# A nanobody at the helices and C-terminal loop of UbiX

The starting design was a nanobody set against bacterial UbiX, a flavin prenyltransferase. All structures here were computed, and each verdict on binding was a prediction from a modelled interface, never a measurement.

Target sequence: MKRFVLAITGASGVVYGKRLFDCLKSQAEIHVVISERGAELLKIELGLKTSYFKGNNVVLHKTSKINTSIASGSFRLDGMVIVPASMGTIGRISAGVSGNLIERVADVMLKEKRKLIVVPREAPFSTIHLKNLLSLDQAGALILPASPGFYQGQNSVESLVDFVVARIMDQLGVDQDLMPPYEA

Starting nanobody, numbered sequentially along the chain: QVQLQESGGGSVQPGGSLTLSCAASGYTFSDITMGWFRQAPGKENEGVAAIRRYSGKTTYADSVKGRFTISRDNAKDTVYLRMNSLKPEDTAIYYCASSGYIAGLGDEYDYWGQGTQVTVSS

In CDR1, Phe29 lay against a helical patch formed by the target's Arg19, Glu158, Val161 and Asp162, while Ile32 touched its Asp177 and Leu178. CDR2 followed the target's C-terminal loop: Arg52 formed a salt bridge with Asp175, the backbones of Arg53, Tyr54 and Ser55 hydrogen-bonded to Asp177, and Tyr54 covered the stretch from Asp177 to Pro180. In CDR3, the Gly100 backbone bonded to the target's Arg19, Tyr101 rested on Ser26, and Ile102 lay along Asp175 to Asp177.

Each variant was compared with its parent, the best design up to that point.

## CDR3 and the neighbouring loops

S55G+G100F+Y101L+I102K came out far behind in the prediction. The variant could not be placed reliably on the target, so its contacts were unknown. It had lost the Ser55 hydroxyl, a likely partner for the target's Asp177, and changed every contacting residue of CDR3, leaving no single replacement to blame.

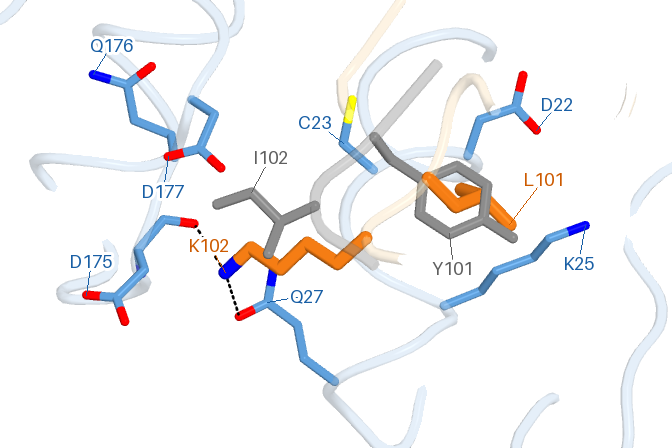
I102K and Y101L near the target's Asp22, Lys25 and Asp175 to Asp177, with old side chains in gray, new ones in orange and target residues in blue. Here and below, any dashes link polar atoms that lie close in one sampled model; a bond that most other predictions lack is treated as absent in the text.

With D31L+G100K, predicted binding was weaker, and the placement was again uncertain. Asp31 had made no lasting contact, whereas Gly100 had bonded to the target's Arg19. A lysine near that arginine might have been repelled in this setting.

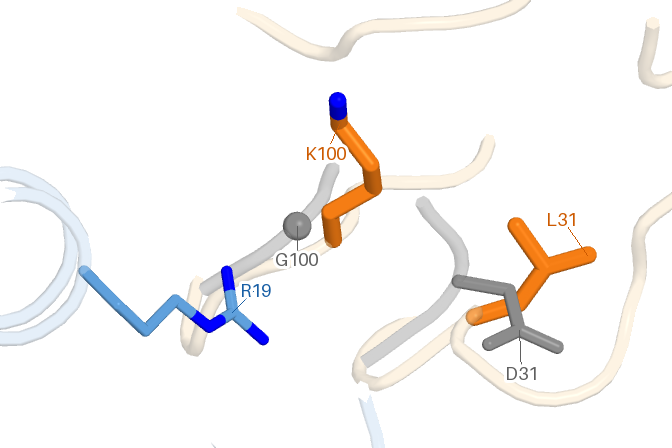
G100K and D31L, shown with the target's Arg19.

I32V+R53Q was expected to be a much weaker binder and yielded no dependable model. Valine shortened the side chain touching the target's Leu178, and glutamine removed a positive charge near its acidic loop. Arg53 had bonded through its backbone, so the contacts did not readily explain the loss.

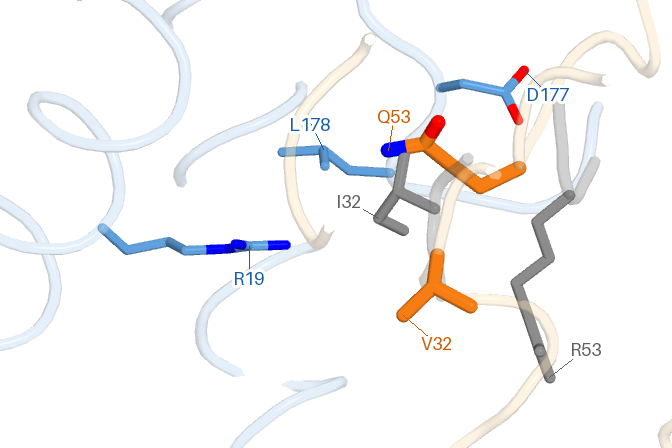
I32V and R53Q laid onto the parent's pose, with the target's Arg19, Asp177 and Leu178.

Predicted affinity decreased with G100K+I102V. This variant also lacked a settled position, so the effect of lysine near the target's Arg19 could not be separated from that of a shorter side chain along Asp175 to Asp177.

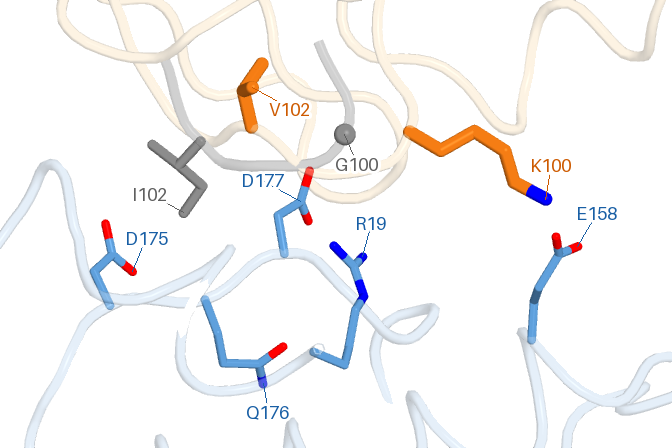
I102V and G100K, with the target's Arg19, Glu158 and Asp175 to Asp177.

## CDR1 and the helical patch

D31G+T33S came out ahead in the prediction and became the parent. Neither position held a steady contact before or after, so any benefit was presumably indirect, perhaps from an altered loop shape or one less negative charge near an acidic surface.

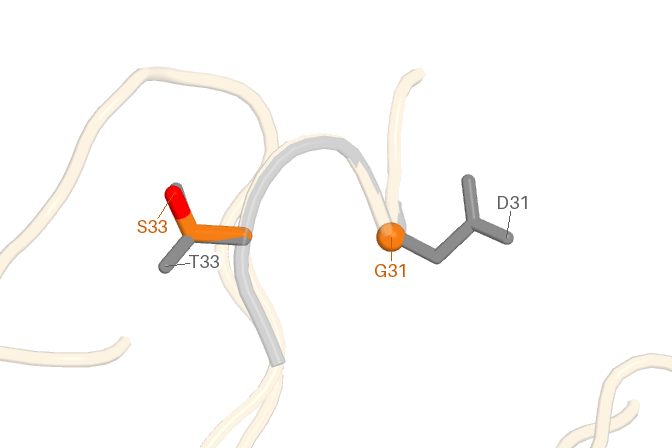
D31G and T33S, with no target residue close enough to be drawn.

F29W+I32V left predicted binding essentially unchanged and was not retained. Trp29 covered the same target residues as phenylalanine had, and Val32 still reached Asp177 and Leu178. There was evidently room for a larger ring at the first site and a smaller branched group at the second.

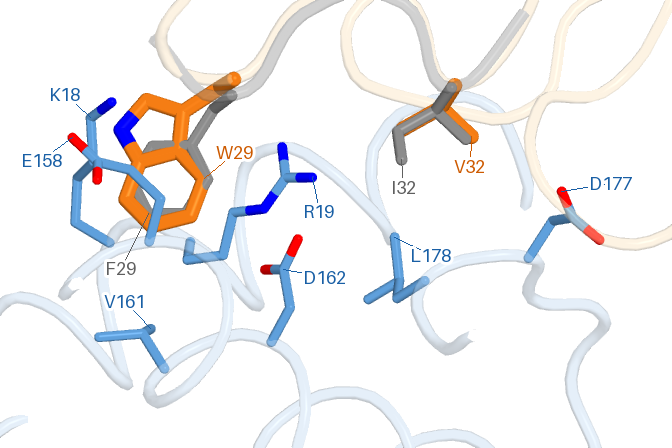
F29W and I32V beside the target's Arg19, Glu158, Val161, Asp162 and Leu178.

For F29G+G31Y+R53K+G100K, predicted affinity fell sharply, and no trustworthy arrangement emerged. Glycine removed the ring that had covered the target's Val161 and its charged neighbours. That was a plausible cause, though the other replacements could also have contributed.

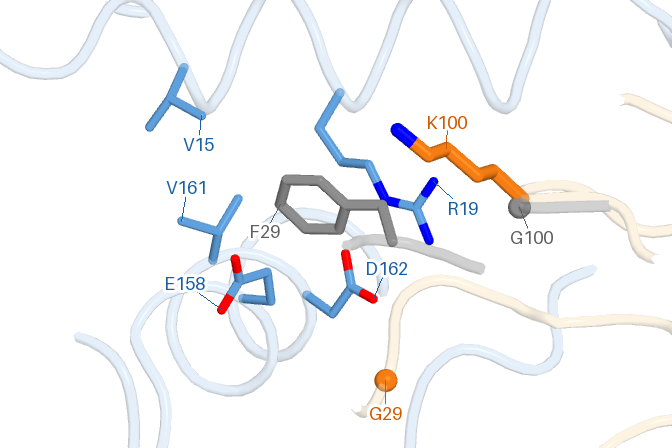
F29G and G100K laid onto the parent's pose, with the target's Val15, Arg19, Glu158, Val161 and Asp162.

F29V+S55Y+G100A likewise fell far behind in the prediction, with its position unresolved. Valine was probably too short to span the helical patch, and tyrosine may have crowded the turn where Ser55 had bonded to the target's Asp177.

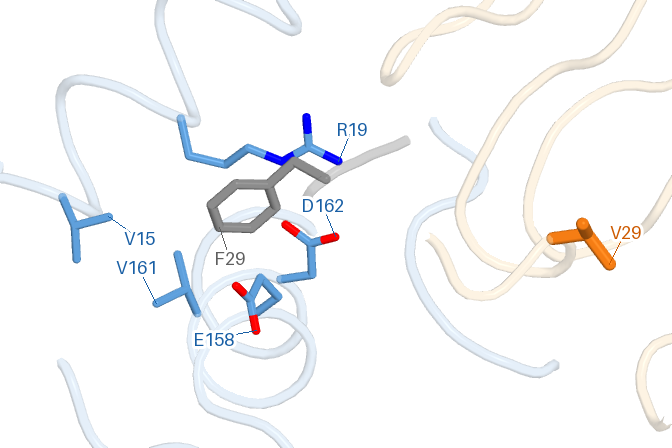
F29V laid onto the parent's pose, facing the target's Val15, Arg19, Glu158, Val161 and Asp162.

## CDR2 and the C-terminal loop

Predicted binding was much weaker for Y54W+I102R, which could not be modelled with confidence. Tyr54 had lain along the target's Asp177 to Pro180, and tryptophan may have fitted that stretch poorly. Arginine at 102 offered a charge complementary to the acidic loop, but gave up isoleucine's compact nonpolar shape.

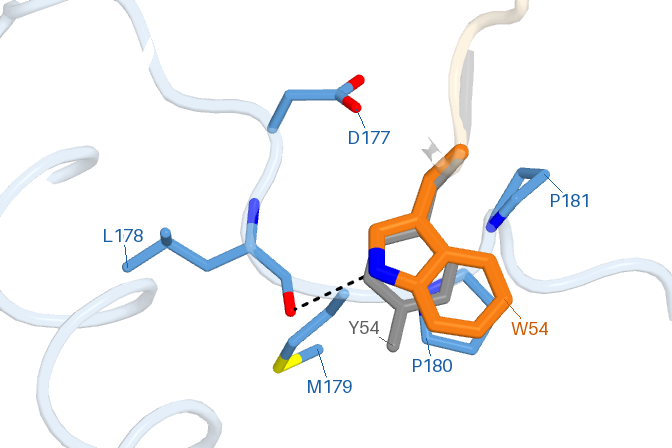
Y54W beside the target's Asp177 to Pro181.

Y54L+S55A+G100E was also expected to bind far more weakly, and its contacts could not be assigned. It lacked both the flat ring, well suited to lying against the target's Pro180, and the serine hydroxyl near Asp177. Glutamate added negative charge to an interface already rich in it.

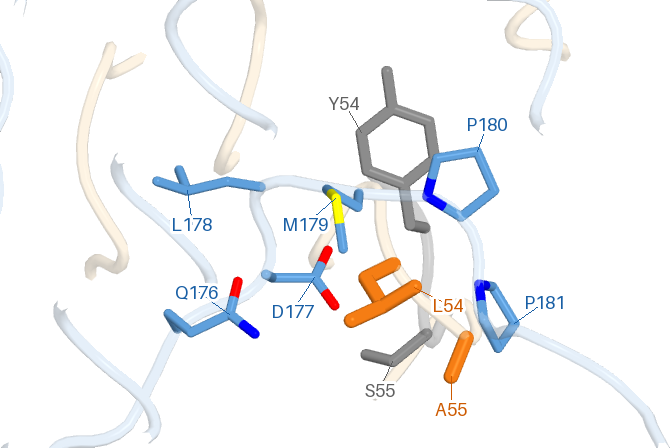
Y54L and S55A laid onto the parent's pose, along the target's Gln176 to Pro181.

Y27H+Y54W+S55F+I102G brought a large decrease in predicted affinity, again without a credible placement. Tyr27 had made no steady contact. The other replacements put bulky rings in the CDR2 turn and removed the side chain lying on the target's Asp175 to Asp177, plausibly disturbing that loop's recognition from both sides.

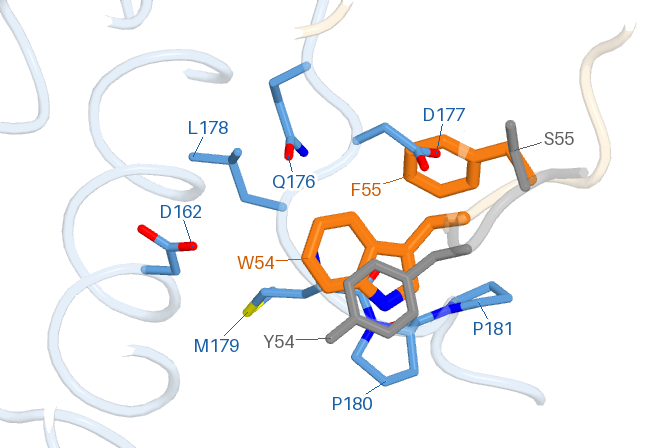
Y54W and S55F laid onto the parent's pose, with the target's Asp162 and Gln176 to Pro181.

## Around the target's Arg19 and Asp22

Y27N+F29W+I32V+I102V was predicted to bind more strongly and was carried forward. Trp29 kept the contacts of phenylalanine and added hydrogen bonds to the target's Asp162 and the backbone of Glu158; unlike a phenyl ring, its indole carried a donor. Asn27 grazed Glu158, Val32 kept its predecessor's contacts, and Val102 held Gln176 and Asp177 but no longer reached Asp175. Since F29W+I32V had been neutral on the same parent, the gain appeared to need Y27N, I102V or both, perhaps by letting the tryptophan settle differently.

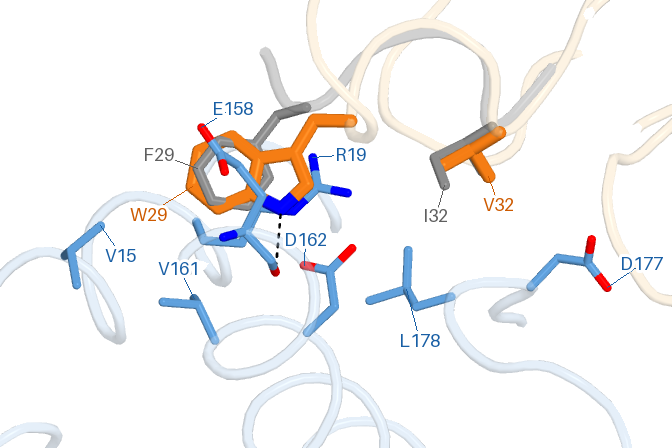
F29W and I32V, with the target's Val15, Arg19, Glu158, Val161, Asp162, Asp177 and Leu178.

Predicted affinity increased with S30D+G100K+Y101G, which became the next parent. Where Ser30 had made no steady contact, Asp30 formed a salt bridge with the target's Arg19. Position 100 gave up its backbone bond to that arginine, and Lys100 instead paired with the target's Asp22 and hydrogen-bonded to its Tyr52, despite lying near the like-charged Lys25. Gly101 only brushed Asp22 and Cys23, whereas tyrosine had leaned on Cys23 and Ser26.

Elsewhere, the binder's Asp110 paired with Lys25 and Tyr54 reached Pro181. Against this, Arg53 came near the like-charged Arg19, Trp29 lost its bond to the Glu158 backbone, and Val102 left Asp177. Every earlier variant carrying G100K had fared worse, so lysine probably needed this context, with Asp30 engaging Arg19 or Gly101 making room.

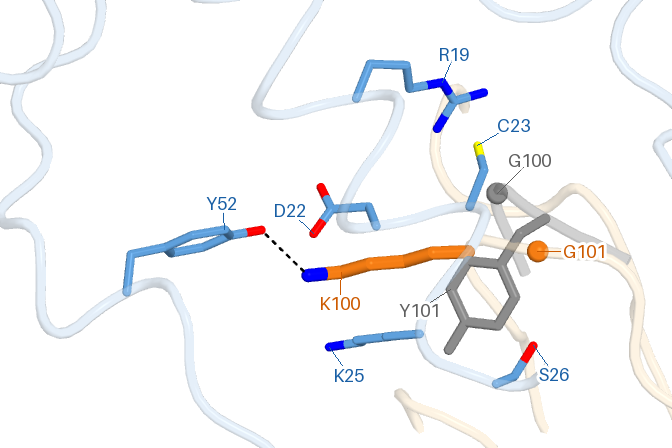
G100K and Y101G among the target's Arg19, Asp22, Cys23, Lys25, Ser26 and Tyr52.

## The CDR3 turn and the rim of the interface

S55N+G101R came out far behind in the prediction, although both new residues made contacts. Asn55 preserved the hydrogen bonding to the target's Asp177. Arg101 bonded to the backbones of Asp22 and Lys25 and lay against Cys23, Lys25 and Gln27. However, the binder's Asp110 lost its salt bridge with Lys25, and Tyr54 slipped off Pro181. The larger side chains may have shifted the fit at a cost exceeding their gains.

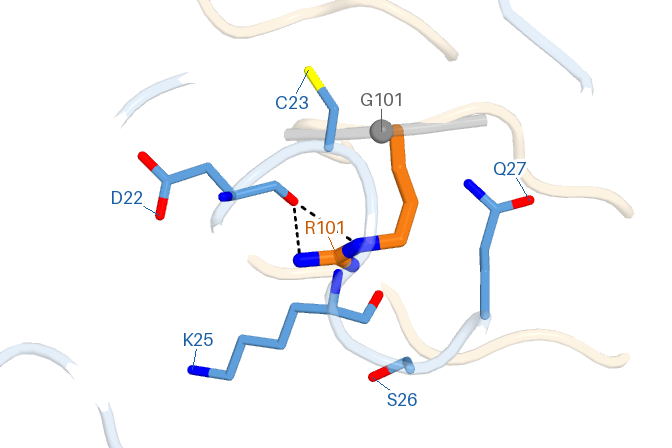
G101R beside the target's Asp22, Cys23 and Lys25 to Gln27.

Y54K+G101Y was expected to be a far weaker binder, and no reliable complex was obtained. Lysine removed the ring covering the target's Asp177 to Pro181. Tyrosine at 101, accommodated in earlier parents, may have been harder to fit beside Lys100.

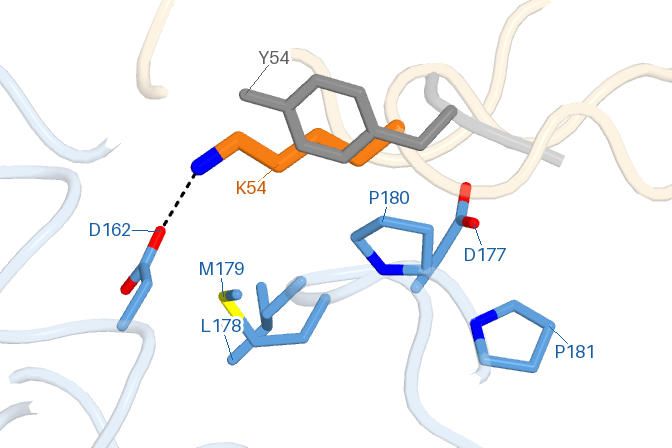
Y54K, with the target's Asp162 and Asp177 to Pro181.

With G31L+G56L, predicted binding was stronger, and both replacements were kept. Neither position touched the target consistently before or after, although Val102 regained contact with Asp177. Replacing glycines may have stiffened the loops, but the contacts alone offered little explanation.

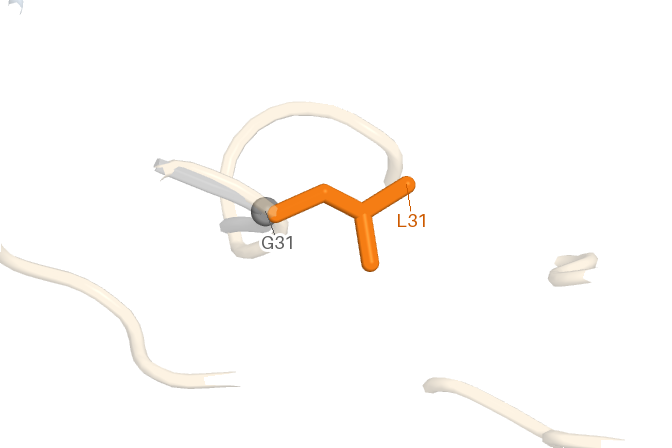
G31L, with no target residue near enough to be drawn.

## What the predictions favored at this site

That last variant was the best overall, with a confidently modelled interface and much stronger predicted binding than the start. Relative to the starting sequence, it carried Y27N+F29W+S30D+D31L+I32V+T33S+G56L+G100K+Y101G+I102V.

Final nanobody: QVQLQESGGGSVQPGGSLTLSCAASGNTWDLVSMGWFRQAPGKENEGVAAIRRYSLKTTYADSVKGRFTISRDNAKDTVYLRMNSLKPEDTAIYYCASSKGVAGLGDEYDYWGQGTQVTVSS

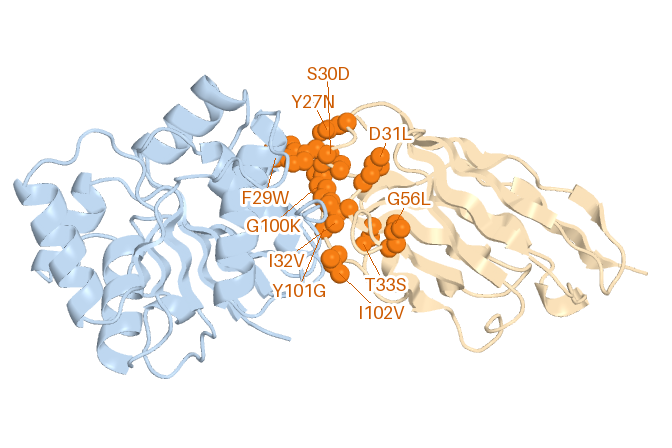
The final complex, with the target in pale blue, the binder in pale orange and side chains that differ from the start as orange spheres.

On the target's helices, the predictions favored a large aromatic residue at binder position 29, with tryptophan covering Val15, Arg19 and Val161 and bonding to Asp162. Around it they favored complementary charges: the binder's Asp30 against Arg19, Lys100 against Asp22, and Asp110 against Lys25. Lys100 appeared useful only in the company of Asp30 and Gly101.

Along the target's C-terminal loop, they favored the original CDR2 contacts: Arg52 paired with Asp175, the backbone of residues 53 to 55 bonded to Asp177, tyrosine at 54 and a small hydroxyl-bearing serine at 55. Compact branched side chains suited binder positions 32 and 102, next to the target's Leu178 and Gln176 respectively.

The changes to avoid were a small residue at 29, any tested substitute at 53, 54 or 55, bulk at 101 once Lys100 was present, and a long basic residue or glycine at 102. All were tried alongside other replacements, so these cautions rested on recurring patterns and chemical inference rather than isolated effects.